# Swapping side chains on an antitoxin minibinder

The target is a type II RES/Xre toxin-antitoxin system antitoxin from the Telluria group.

Target sequence: MVAFAGDTGELIHQMRAGTPVRAIAGVAAKLGVSEEKLFELLRLPECNMNSRIVKDDLLSPTEQDRIYRAEKVLEKALAVLEDRDAARTWLRQSNRSIGGEAPLELLDTEVGYELVMDTLGRIEYGVIS

Starting binder: SRNYTPEERRIYDIIEKIDDALPGEDVEFSRALLRKLVDRIIERRMPEKREEFEELLEEIFRR

The two are predicted to dock like this:
Amino acid sequence: MVAFAGDTGELIHQMRAGTPVRAIAGVAAKLGVSEEKLFELLRLPECNMNSRIVKDDLLSPTEQDRIYRAEKVLEKALAVLEDRDAARTWLRQSNRSIGGEAPLELLDTEVGYELVMDTLGRIEYGVIS
Amino acid sequence: SRNYTPEERRIYDIIEKIDDALPGEDVEFSRALLRKLVDRIIERRMPEKREEFEELLEEIFRR
């Protein structure tokens, strides 16, 4: 048995415990969008966020998954583009190489998420190769 | 349109691949970002070739 140390073990614990709804504000701020716009882009049903925040509710499994993907693609875009405003814009604007939708709009499926990450990888390959 | 050297063709292909990954709706955003990324590639990978690429870069980034 291998002892866990570092971020991976902590992430597994956090995901099993659930993510508080109040975390959405931080993610939306990082992406430069309102919480309502974030849910629209991620194809999540609009929820009563004010009530849920007051109650300290957890995100649903679907909400948690798509929010996690949004954080991961933002992290990758920041690393590749090295420009916060460019990363935000790239994630929000329609892009032909991924079917004419915004990258954030593709995170409702695993295939869409993989396509976004692959597209950023193509940019990364040009920069570091 | 002119004949490109093998190195010009290589950088041109890289530039096109990156450009295909950028949004198409905001031309000014996409061109500014592409220019930044290309400058970064040249600076990090082939700074000694920047003068060699100047004519090609001028062609690509003209309006």

All structures and binding effects here were computed, not measured.

## Step 1: F29S, L33M, R45H

In the binder's second helix, F29 lay against target A86 and T89, L33 against target L81 and A86, and R45 hydrogen-bonded to target I128. Relative to the start, predicted binding deteriorated sharply.

No reliable complex emerged. Serine may have stripped away useful nonpolar surface, though no swap was tested alone. The starting design remained the parent, the best design so far.

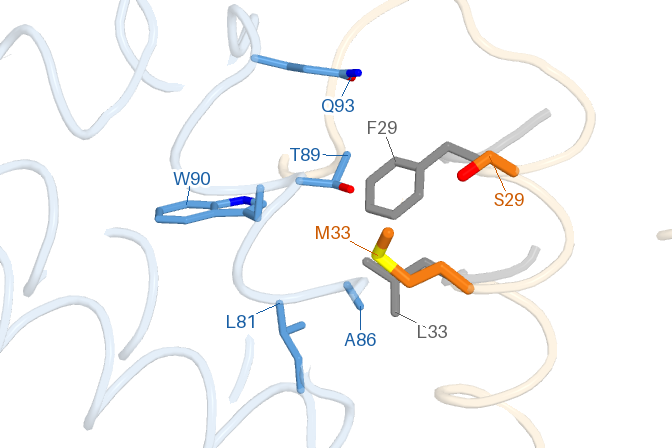
L33M and F29S near target L81, A86 and T89, with old side chains gray, new ones orange and target residues blue. Each close-up shows one of several predicted models, with close polar atoms joined by dashes; some don't hold up in repeat predictions, and the text doesn't count them.

## Step 2: P23L, D26N, R40F

In the binder's loop, P23 rested on target W90 and Q93, and D26 grazed that glutamine. Binder R40 hydrogen-bonded to the backbone of target V80 and L81. Once the swaps were introduced, the modelled interaction weakened greatly.

The binder's placement became uncertain, perhaps because leucine lacks proline's rigidity and phenylalanine cannot make arginine's hydrogen bonds.

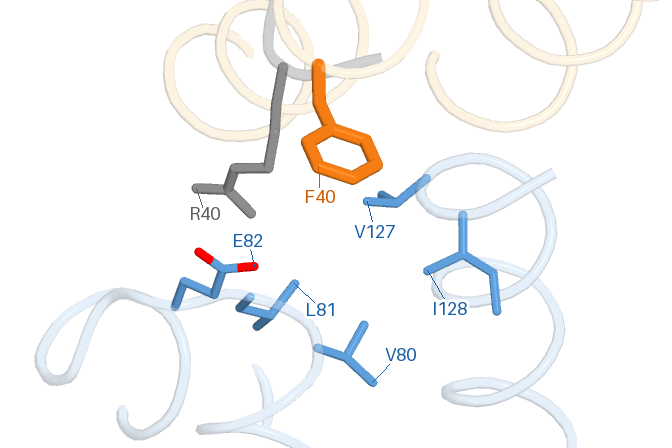
R40F laid onto the parent's pose, near target V80, L81 and E82.

## Step 3: K36R, R45L

Binder K36 formed a salt bridge with target D83, while R45 held the backbone of target I128. Against the parent, this variant's predicted binding was judged far worse.

Arginine keeps the charge and leucine gives up side-chain hydrogen bonding, but without a dependable structure the cause stayed open.

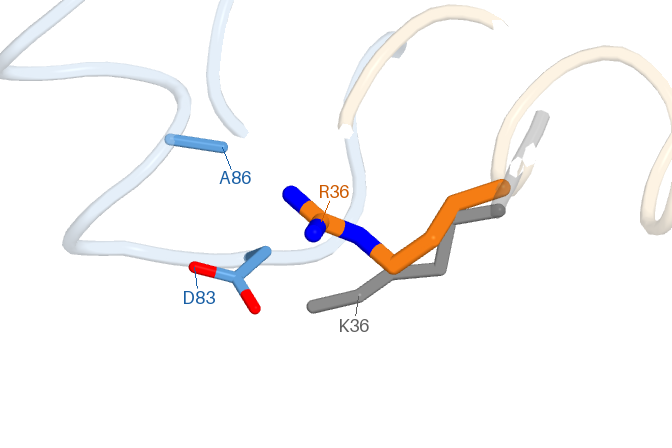
K36R beside target D83 and A86.

## Step 4: L37G, R45Q

Binder L37 leaned on target L81, and R45 on target I128. It would seem that these swaps left predicted affinity much lower.

No convincing binding mode appeared. Glycine is a plausible culprit, since it removes a hydrophobic side chain and tends to destabilize helices.

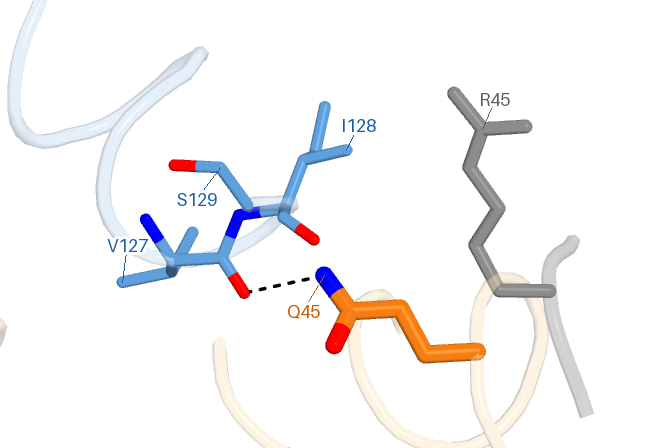
R45Q near target V127, I128 and S129.

## Step 5: L22K, F29Q

Binder L22 skimmed target W90, N95 and I123, and F29 covered target A86 and T89. Relative to the parent, computed binding deteriorated steeply.

The complex could not be modelled with confidence. Both swaps put polar groups by a largely nonpolar patch, where shedding water is probably costly.

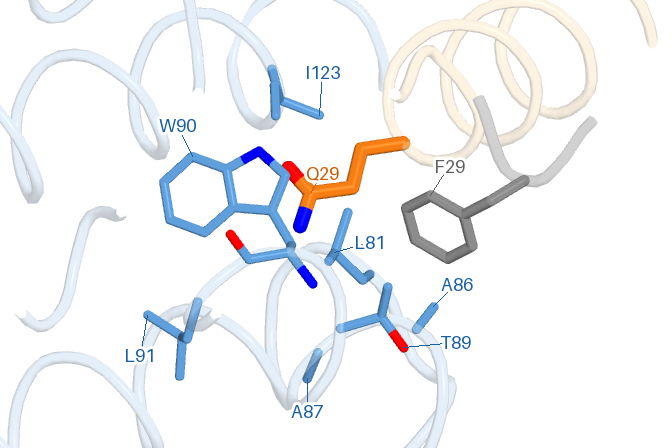
F29Q overlaid on the parent's pose, near target A86, T89 and W90.

## Step 6: A21Q, G24N, E25N

Binder A21 touched target I123 and hydrogen-bonded through its backbone to target W90 and N95. Loop residues G24 and E25 only brushed target S94. With the swaps in place, the predicted interaction strengthened, and this became the parent.

Q21 kept alanine's contacts and added a hydrogen bond to target R122. N24 settled against target R96, and N25 against target S94. Farther off, binder R45 gained bonds to the backbone of target V127 and S129. Any of the swaps could have contributed.

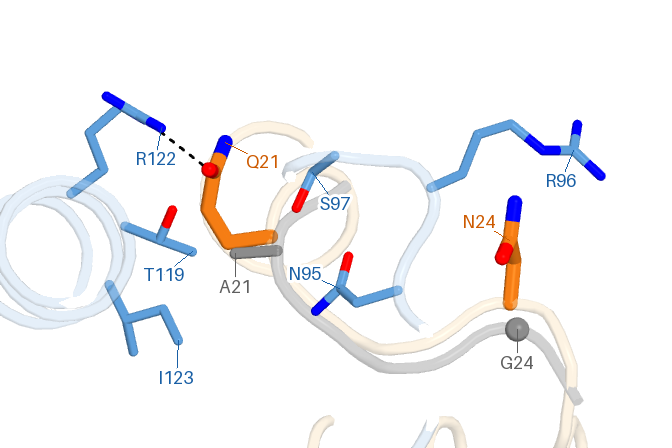
A21Q and G24N near target R96, R122 and I123.

## Step 7: D26F, L33F

In the new parent, D26 hydrogen-bonded to target Q93 and L33 contacted target L81. The variant's modelled binding was judged much worse.

It found no trustworthy placement. The rings may have cost a polar contact and crowded the interface.

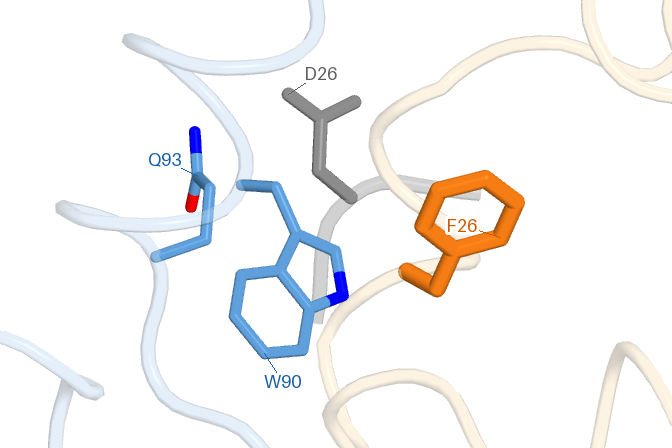
D26F superimposed on the parent's pose, beside target W90 and Q93.

## Step 8: Q21A, N25E

Binder Q21, which reached target R122, and N25, which lay on target S94, reverted to their starting identities. This appeared to leave predicted affinity higher, giving a new parent.

A21 lost target R122 but kept its backbone bonds. E25 met target Q93 and bonded to the backbone of target S94, which also paired with binder N24's backbone. Only G24N now differed from the start, so it accounts for the net gain, possibly by fastening the loop to the target's main chain.

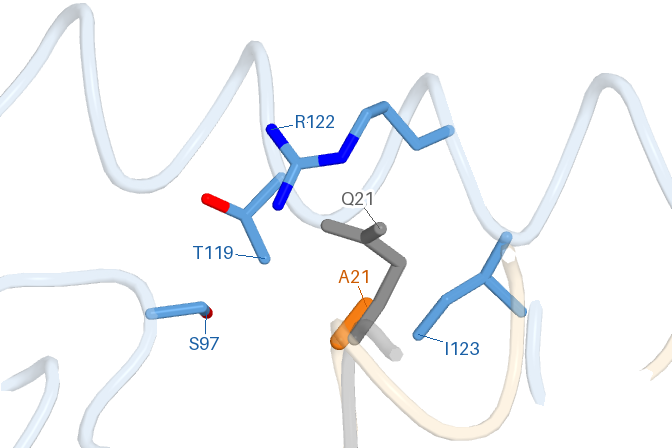
Q21A near target S97, R122 and I123.

## Step 9: R10I, E25I

Binder R10 and E25 hydrogen-bonded to the target backbone at S129 and S94, respectively. Compared with the parent, expected binding deteriorated badly.

The docking was unreliable, perhaps because isoleucine's side chain can replace neither bond.

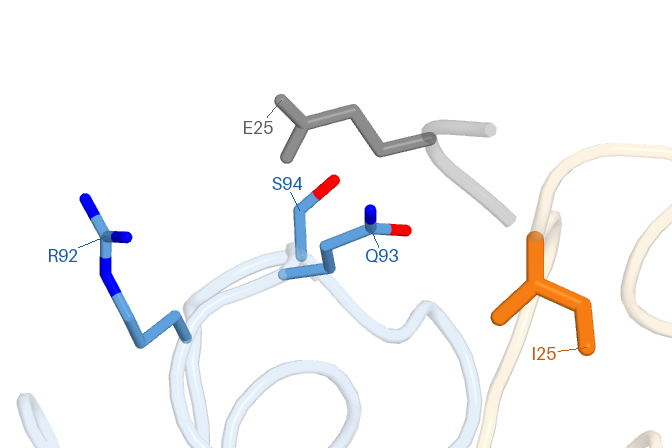
E25I laid onto the parent's pose, near target R92, Q93 and S94.

## Step 10: I14E, F29L

Binder I14 sat on target G126, and F29 on target A86 and T89. Once both were swapped, the computed interaction weakened severely.

E14 scarcely reached target V127, and L29 kept target T89 but lost A86. Glutamate probably suits the carbonyl oxygens at this target helix's end poorly, and leucine may be too small to replace the ring.

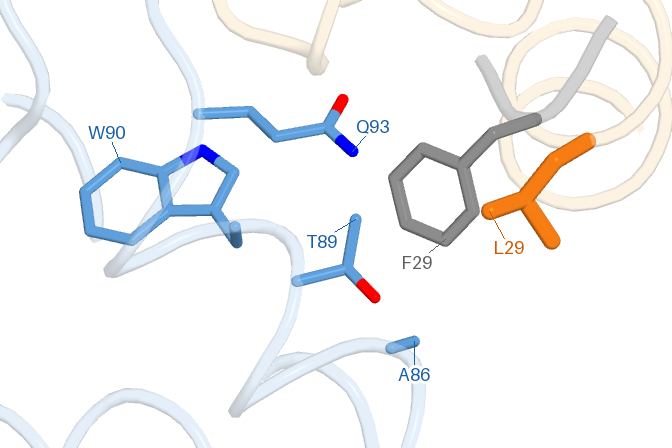
F29L beside target A86, T89 and W90.

## Step 11: L22F, N24T

Binder L22 lightly touched target W90, N95 and I123, while N24 bonded to the backbone of target S94, N95 and R96. Set against the parent, predicted binding was judged far poorer.

F22 pressed on target I123, and T24 still touched target R96, but asparagine's hydrogen bonds vanished, as did those from binder E25 and D26. Extra packing apparently could not repay a loosened loop.

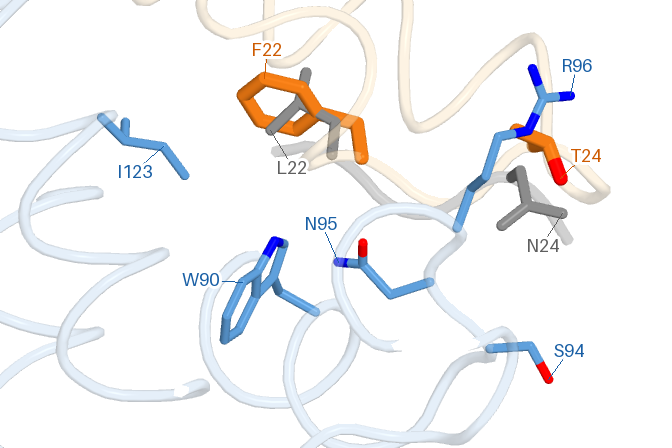
N24T and L22F near target W90, S94, R96 and I123.

## Step 12: E25D, D26G, R44K

Binder E25 and D26 engaged the target's Q93–S94 stretch, and R44 formed a salt bridge with target E82. The swaps seemed to leave modelled affinity lower.

K44 preserved the bridge, but D25 and G26 made only glancing contact, and binder N24 lost its backbone pairing with target S94. A shorter side chain and a floppier loop are likely reasons.

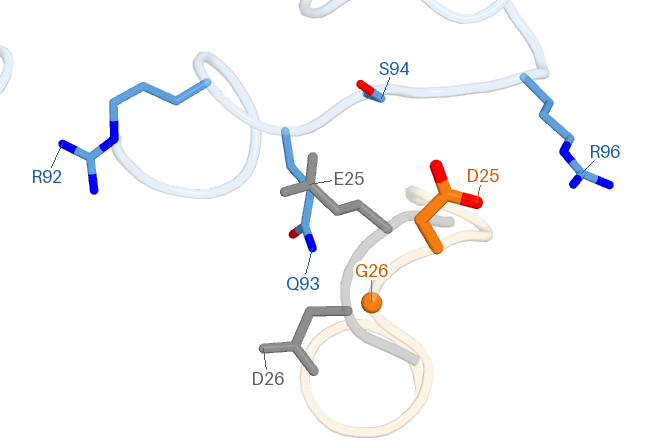
E25D and D26G near target Q93 and S94.

## Step 13: I14R, R45Q

Binder I14 rested on target G126, and R45 bonded to the backbone of target V127 and I128. Relative to the parent, predicted binding improved, and both swaps were carried forward.

R14 hydrogen-bonded to the backbone of target G126, V127 and S129. Q45 kept the bond to target V127, which binder I18 now touched too. Arginine plausibly caps the exposed carbonyls at the helix end, although its effect was not isolated.

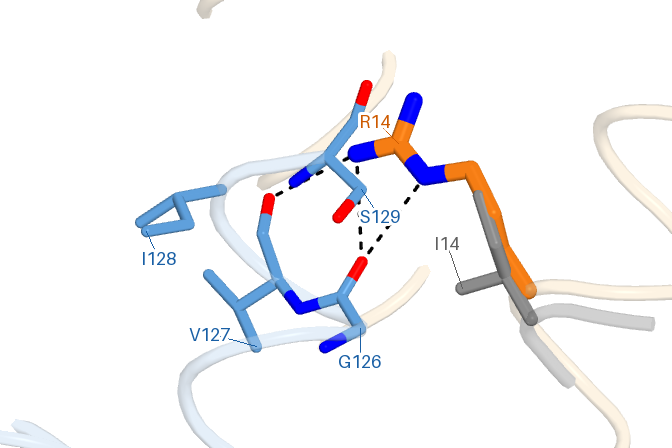
I14R beside target G126, V127 and S129.

## Step 14: D20A, K36P

Binder D20 made marginal contact with target S97, and K36 paired with target D83. Once the swaps went in, the predicted interaction weakened drastically.

A20 stayed marginal, P36 had no lasting contact, and binder N24 and E25 lost bonds to the backbone of target S94. Besides removing the salt bridge, proline probably distorted the helix.

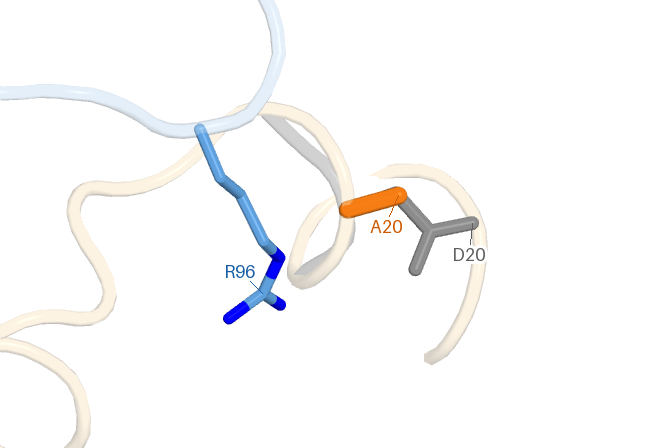
D20A near target R96.

## Step 15: L22F, I41H, Q45V

Binder L22 grazed target W90, N95 and I123. I41 nestled against target V127, and Q45 bonded to that valine's backbone. This variant's computed binding was judged far worse than the parent's.

No credible arrangement resulted. Polar histidine and nonpolar valine may each mismatch their part of target V127, and L22F had also featured in step 11's loss.

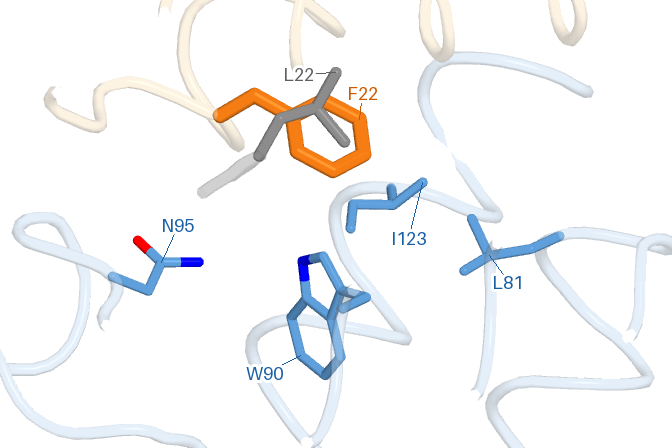
L22F among target L81, W90, N95 and I123.

## Step 16: R14H, E25T

Binder R14 gripped the target's C-terminal backbone, and E25 bonded to target S94. It would seem that the pair left expected affinity much lower.

H14 merely touched target G126. T25 bonded to target Q93 instead, and binder N24 and D26 lost their backbone bonds. Both replacements may be too short to maintain the parent's network.

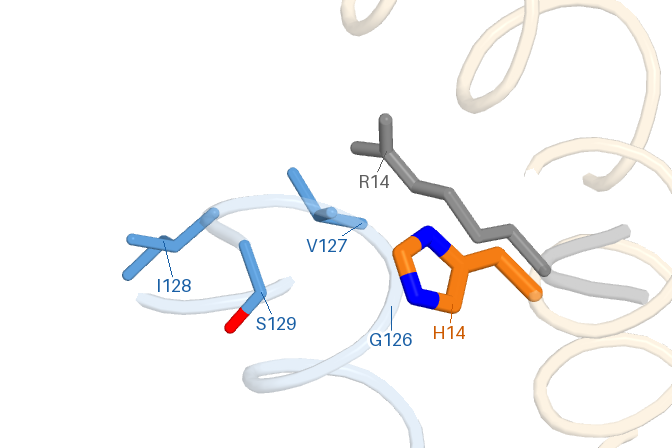
R14H near target G126, V127 and S129.

## What this target wants

The best design came from step 13. Carrying I14R, G24N and R45Q, it was predicted to bind far better than the start, with a confidently modelled interface.

Final binder: SRNYTPEERRIYDRIEKIDDALPNEDVEFSRALLRKLVDRIIERQMPEKREEFEELLEEIFRR

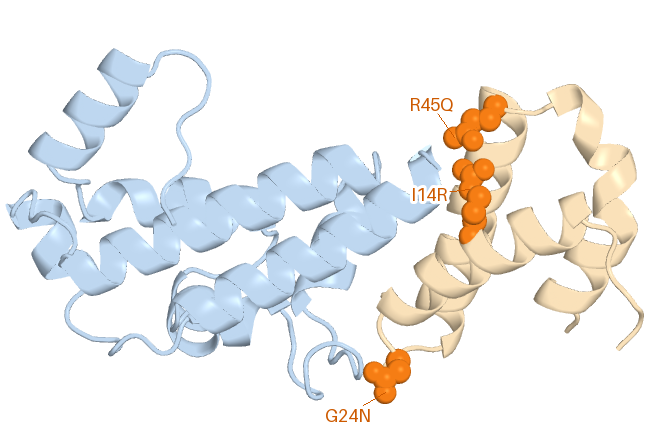
The final complex, with the target pale blue, the binder pale orange and the side chains changed from the start as orange spheres.

The predictions favor polar side chains that reach exposed target backbone: arginine at binder position 14 for the C-terminus, asparagine at 24 and glutamate at 25 for the target's S94–R96 loop, and a hydrogen-bond donor at 45. Of these, only N24 was isolated as a gain.

They also favor keeping the nonpolar contacts, with binder I18, A21 and I41 on the target's last helix, P23 on target W90, and F29, L33 and L37 over target L81, A86 and T89. Positive residues at binder positions 36, 40 and 44 complement target E82 and D83.

The changes to avoid, all inferred from combined swaps, are glycine or proline in the second helix, smaller or polar residues at 29, an acid at 14, phenylalanine at 22, and loop swaps that give up hydrogen bonds to the target's backbone.